The target is an HD domain protein from Syntrophorhabdus: MMRRGIGTYRLNRTESRIFRLARPYLQVRDNELHAQNAVEFALKLLTFYDAERAVVIPAMILHDVGWSRVSEEITRKASRPHGDRQLARVHEAEGVKIGRKILEEVGYDEIRTAEILAIIDGHDTRDETLSINDRIVKDSDKLTRFAKNFWFWTGQLPMEPEELAGTLEGMIDQWFFLPESKEMARVEIARRRLEMDNRDVAPK

The starting nanobody, numbered sequentially along its chain: DVQLQESGGGLVQAGGSLRLSCAASGSISSLALVGWWRQAPGKEREFVARITSGGSIKLADSVKGRFTISIDSAENTLALQMNRLKPEDTAVYYCFAWGPGDYWGQGTQVTVSS

All structures and outcomes here come from computational prediction, and none has been measured.

## Mutant 1: G101W

G101W leaves computed binding about where it was. Gly101, in CDR3, only grazes the target's Arg145, whereas tryptophan rests against both Arg145 and Asp124. Meanwhile the binder's Trp98 loses its packing with that arginine, and Asp102 loses its salt bridge to it. The gains and losses may cancel, and the starting design is kept.

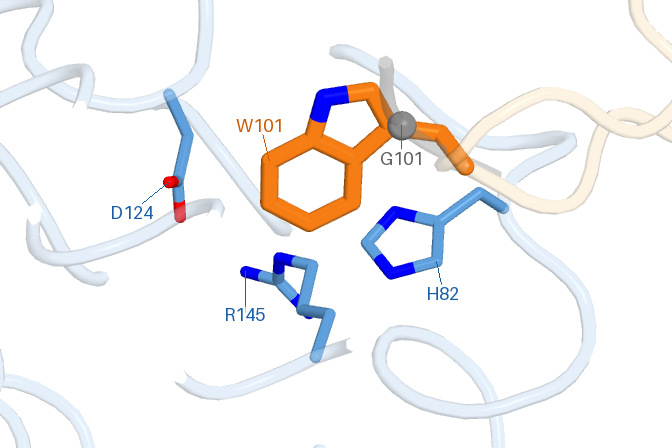
G101W, with the old residue in gray, the new side chain in orange, and the target's His82, Asp124 and Arg145 in blue. Only one of the repeated predictions is pictured each time, with dashes for its possible hydrogen bonds; the discussion ignores those that don't recur across predictions.

## Mutant 2: A32Y

A32Y is strongly disfavored by the calculation. Ala32, in CDR1, tucks against Met171 and Trp175 in a helical part of the target. With tyrosine there, the nanobody cannot be placed reliably. A space that suits a methyl group probably has no room for a phenol ring.

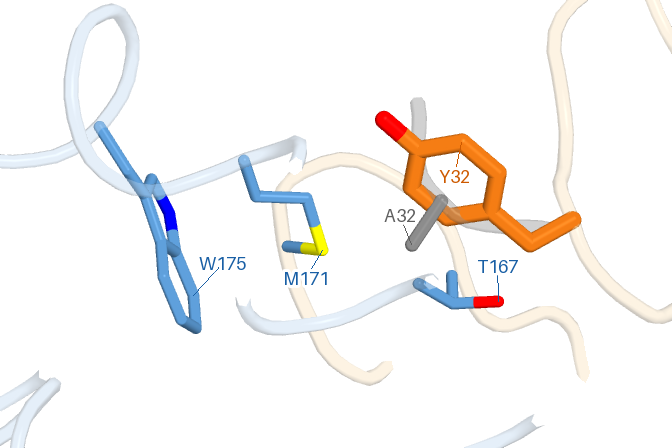
A32Y beside the target's Thr167, Met171 and Trp175.

## Mutant 3: A32F/R50H

With A32F/R50H, computed binding goes down sharply, and no dependable binding mode emerges. Phenylalanine again puts a ring in place of the small Ala32. In CDR2, Arg50 normally forms a salt bridge with the target's Glu163 and a hydrogen bond to its Pro158 backbone, which a shorter, mostly neutral histidine would struggle to reproduce. Either substitution could be responsible.

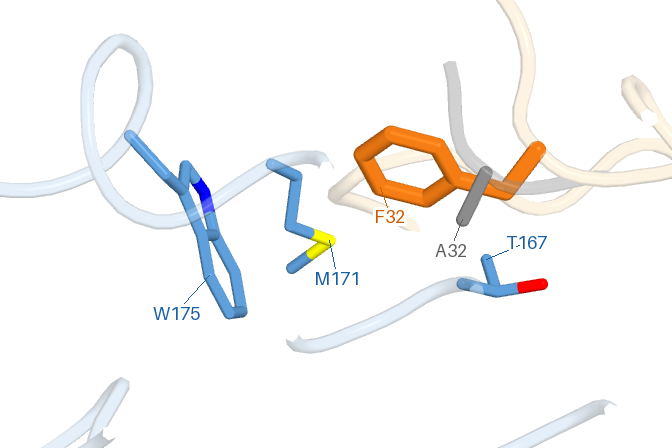
A32F with target residues Thr167, Met171 and Trp175.

## Mutant 4: S53K

S53K gives a predicted loss. Ser53, in CDR2, lightly brushes the target's Thr167 and Met171, while the long, charged lysine finds no lasting partner. The binder's Ala32 also loses contact with target Trp175, and its Trp98 with target Arg145, so the cost may come from disturbing nearby packing.

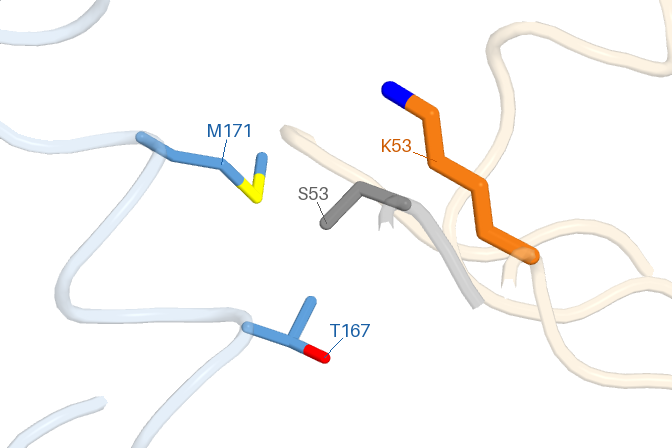
S53K near the target's Thr167 and Met171.

## Mutant 5: G99M

G99M underperforms by a wide margin in silico. Gly99, in CDR3, makes only faint contact with the target's Arg145 and Trp175, but its neighbors Trp98 and Pro100 both press against the target. The mutant has no trustworthy pose. The loop may need glycine's small size or its unusual backbone freedom.

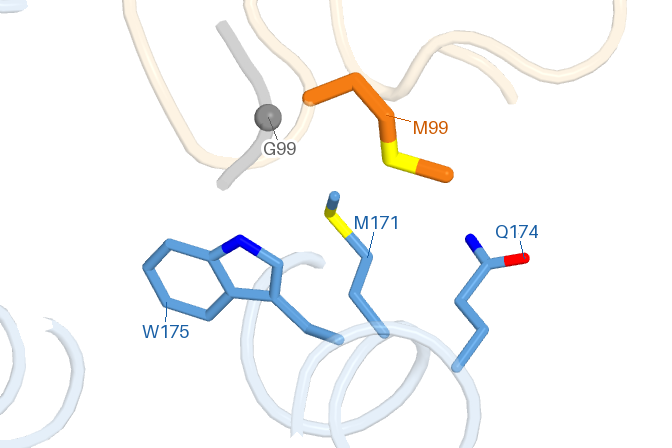
G99M with the target's Met171, Gln174 and Trp175.

## Mutant 6: R50K

Computed binding goes down with R50K. Lysine retains the salt bridge to target Glu163 and the hydrogen bond to the Pro158 backbone, and it also packs against that proline. The binder's Asp1 even picks up target Thr125. These contacts do not explain the loss.

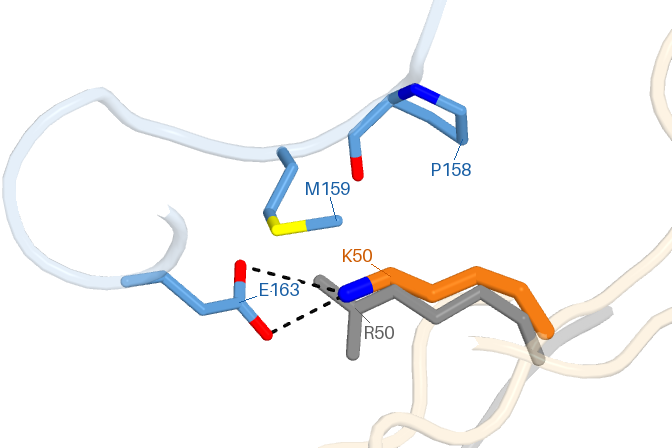
R50K alongside target residues Pro158, Met159 and Glu163.

## Mutant 7: L31V/A32H

L31V/A32H brings a large predicted loss, and the position of the nanobody becomes uncertain. In the starting CDR1, Leu31 merely skims the target's Met171, while Ala32 sits against it. Histidine is the likelier cause, given the other rings tried at position 32, although this pair does not separate the effects.

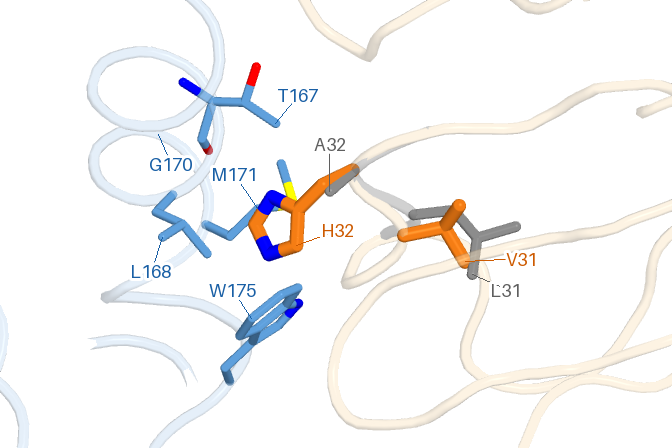
L31V/A32H laid onto the earlier design's pose, with the target's Thr167, Leu168, Gly170, Met171 and Trp175.

## Mutant 8: L33R/G101S

The pair L33R/G101S is heavily disfavored by the calculation, which yields no reliable complex. Leu33, in CDR1, normally lies against the target's Met159, and arginine would bring a charge into that hydrophobic contact. This is a plausible cause, but serine replacing Gly101 near target Arg145 may also contribute.

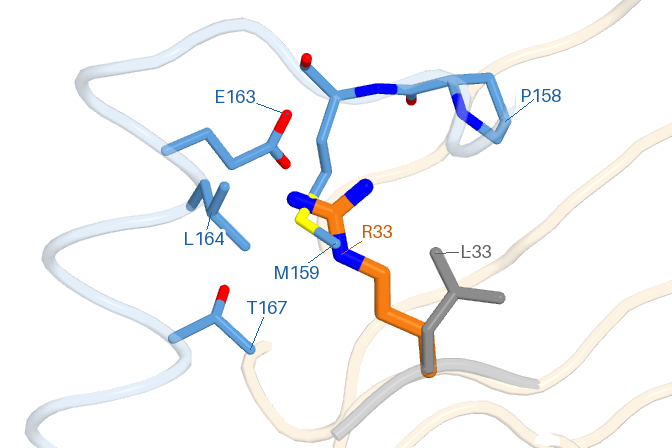
L33R superimposed on the earlier design's pose, with target residues Pro158, Met159, Glu163, Leu164 and Thr167.

## Mutant 9: G101R/D102W

G101R/D102W outperforms the starting design in silico and becomes the best design so far. In CDR3, Arg101 now packs against the target's Asp124, and Trp102 exchanges the old salt bridge with target Arg145 for hydrophobic contact with Leu157. In the framework, Asp1 gains target Thr125 and Trp104 gains target Asp84. Against this, the binder's Trp37 leaves target Pro158, and its Trp98 leaves target Met159 and Leu164.

A positive side chain beside an aspartate and an aromatic ring on a leucine are both sensible chemistry, but neither substitution can be credited alone. Both are carried forward.

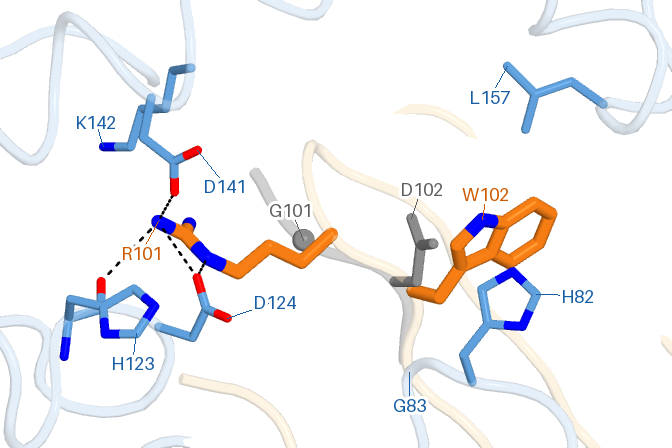
G101R/D102W among target residues including His82, Asp124, Lys142 and Leu157.

## Mutant 10: L33I/S56A

Adding L33I/S56A makes no real difference to computed binding. Ile33 holds on to the target's Met159 and also reaches Leu157, while Ala56, in CDR2, cannot make serine's hydrogen bond to target Glu163. The binder's Arg101 gains a hydrogen bond to the backbone of target Asp124. These changes may offset one another, and the pair is not kept.

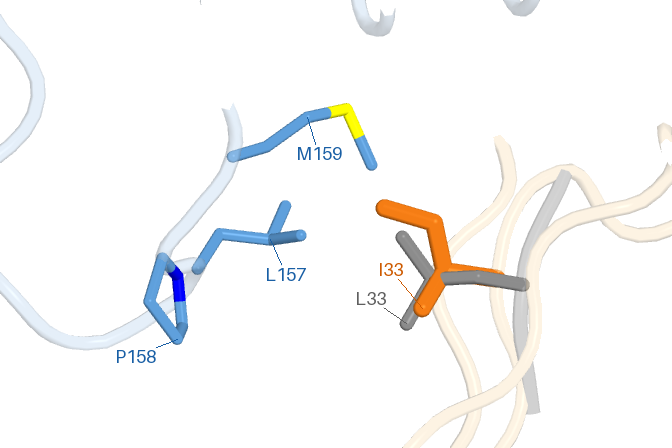
L33I with the target's Leu157, Pro158 and Met159.

## Mutant 11: G99V

G99V sends computed binding far down. Gly99 just brushes the target's Trp175 in the best design so far, and with valine the prediction settles on no credible arrangement. As with methionine, a side chain here probably crowds the interface or distorts CDR3.

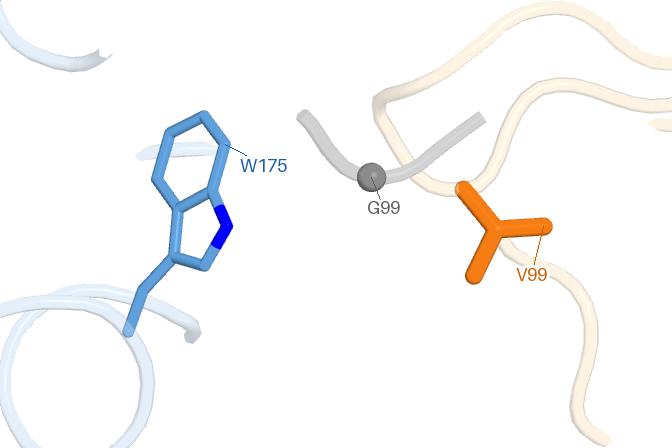
G99V next to the target's Trp175.

## Mutant 12: I28T

I28T is favored by the calculation and joins G101R/D102W in the best design so far. Neither isoleucine nor threonine at this CDR1 position touches the target consistently. However, neighboring Ser27 gains a hydrogen bond to target Asp127, while the binder's Ala32 loses target Trp175 and its Trp98 loses target Phe150. The benefit looks indirect, perhaps because a smaller, more polar residue lets the loop settle differently.

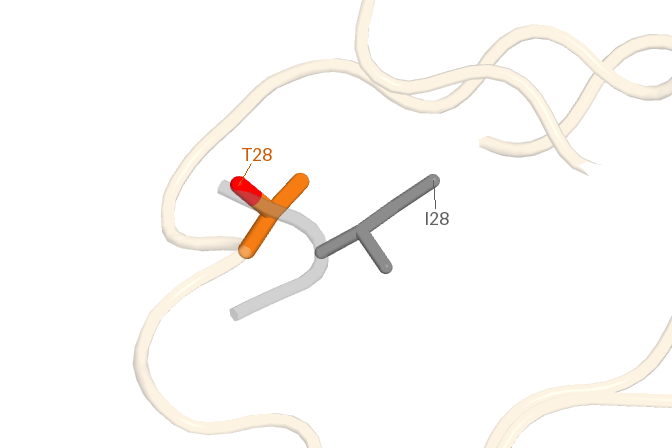
I28T, with no target residue close enough to be drawn.

## Mutant 13: L31Y/R50S

For L31Y/R50S, the predicted loss is large. Tyr31 only grazes the target's Met171, as leucine does. Ser50 lacks arginine's reach and charge, giving up the salt bridge to target Glu163 along with the hydrogen bond and packing at Pro158. The binder's Asp1 loses its hydrogen bond to target Asp127, although Arg101 gains a salt bridge with target Asp124. The contacts point toward R50S without isolating it.

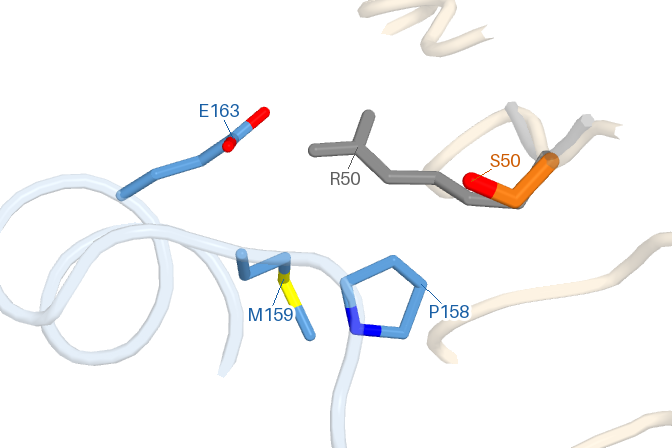
R50S with target residues Pro158, Met159 and Glu163.

## Mutant 14: S56L/Y103G

S56L/Y103G falls far behind the best design so far in silico, with no well-defined complex. Leucine removes the Ser56 hydroxyl that bonds to the target's Glu163. Tyr103, in CDR3, has only marginal contact with target Gly83, but replacing it with glycine could loosen the loop. Since mutant 10 loses the same hydrogen bond at no net cost, that bond alone is an unlikely explanation.

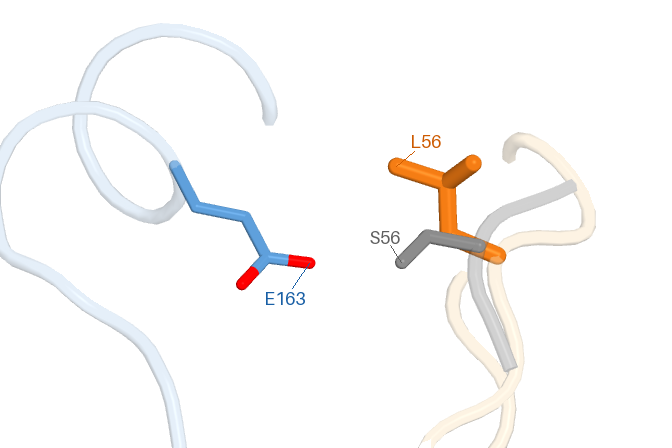
S56L beside the target's Glu163.

## Mutant 15: S30G

S30G is essentially neutral in the calculation and is not adopted. This CDR1 residue hydrogen-bonds to the target's Trp175 through its own backbone. Glycine makes the same bond, which is probably why the serine side chain is dispensable.

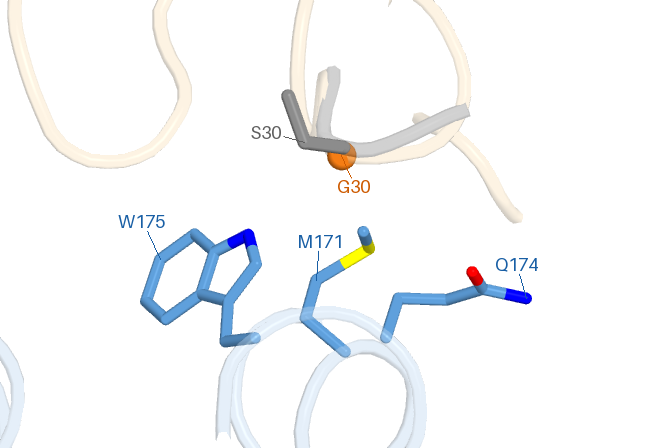
S30G near target residues Met171, Gln174 and Trp175.

## Mutant 16: L31W/Y103P

With L31W/Y103P, computed binding drops steeply. Trp31 still only skims the target's Met171, and Pro103 brushes target Asp84 where tyrosine brushes Gly83. The whole pose shifts, separating the binder's Asp1, Ser27 and Ala32 from the target's Thr125, Asp127 and Met171, respectively, though Trp98 regains target Leu164. Proline's constrained backbone, tryptophan's bulk or both could drive the movement.

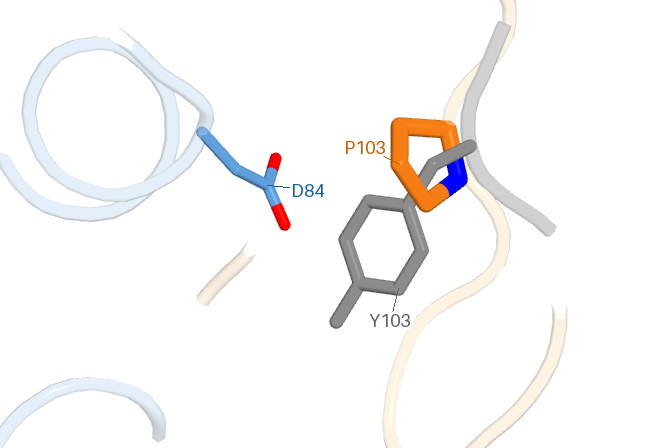
Y103P near the target's Asp84, with the old binder laid onto the new pose.

## Mutant 17: S29L

S29L produces neither a predicted gain nor a loss, so serine stays. Both residues at this CDR1 position make only glancing contact with the target's Met171 and Gln174. The added hydrophobic surface apparently finds little to cover.

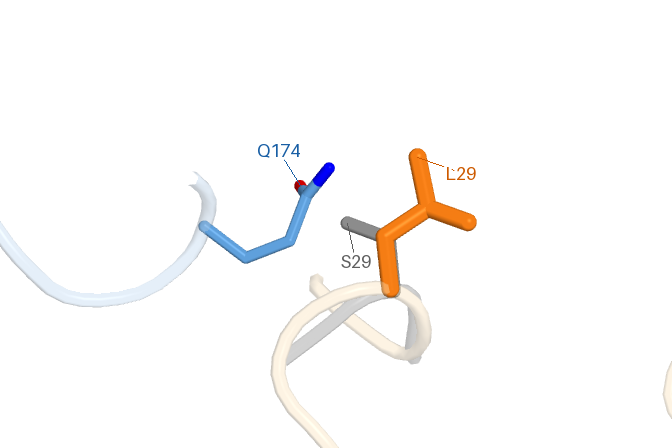
S29L with the target's Gln174.

## Mutant 18: L31I

L31I performs about as well in silico as the best design so far and is not carried forward. Isoleucine, like leucine, scarcely reaches the target's Met171, consistent with a conservative change at the edge of the interface.

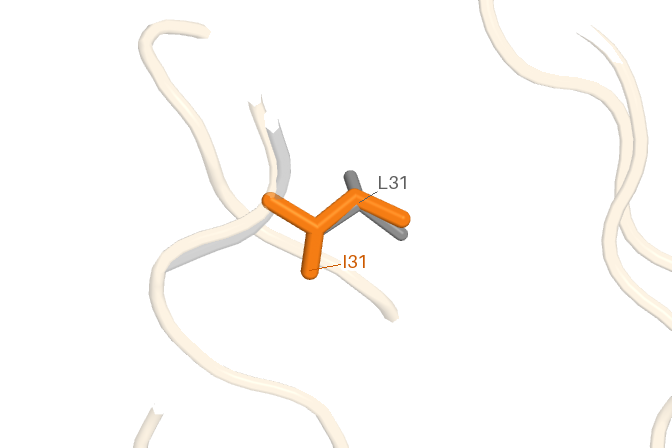
L31I, with no target residue near enough to be shown.

## The resulting design

The best design overall carries I28T/G101R/D102W, and its computed binding is far better than that of the starting nanobody: DVQLQESGGGLVQAGGSLRLSCAASGSTSSLALVGWWRQAPGKEREFVARITSGGSIKLADSVKGRFTISIDSAENTLALQMNRLKPEDTAVYYCFAWGPRWYWGQGTQVTVSS

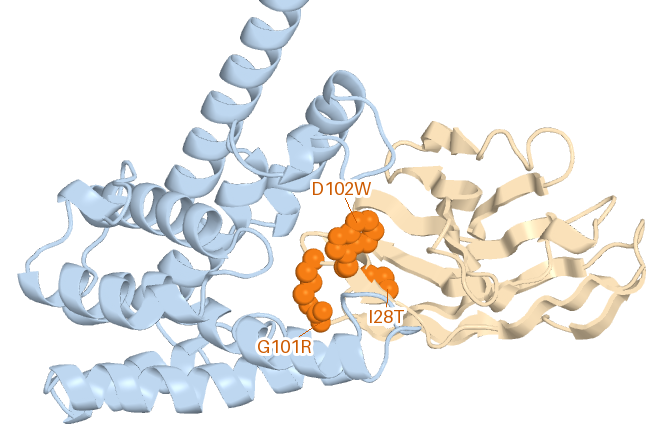
The whole final complex, with the target in pale blue, the binder in pale orange and the I28T/G101R/D102W side chains as orange spheres.

## What this target wants from a binder

The predictions favor a hydrophobic center built around CDR3. The binder's Trp98 lies against target Leu157, Leu168 and Trp175, while Pro100 meets target Lys142, Arg145 and Trp175 and bonds to Arg145 through its backbone. Arg101 and Trp102 are favored as a pair, contacting target Asp124 and Leu157. In CDR1, the preference is for a small Ala32 against target Met171, an aliphatic residue at 33 against target Met159, and threonine over isoleucine at 28, apparently for an indirect reason.

Polar and framework contacts surround this center. The binder's Arg50 engages target Glu163 and Pro158, and even lysine is predicted to do that job less well. Ser56 also bonds to that glutamate, Ser27 to target Asp127, and the backbone of residue 30 to target Trp175. From the framework, Asp1 pairs with target Arg85, Phe47 covers target Pro158, and Arg45, Tyr94 and Trp104 line the target loop from Pro81 to Gly83.

The calculation argues against rings at binder position 32, larger residues in place of Gly99, and lysine at 53. Arginine at 33 and glycine or proline at 103 are also suspect, although each appears only alongside another substitution. Positions 29 to 31 tolerate the single substitutions tried there, but offer no predicted gain from them.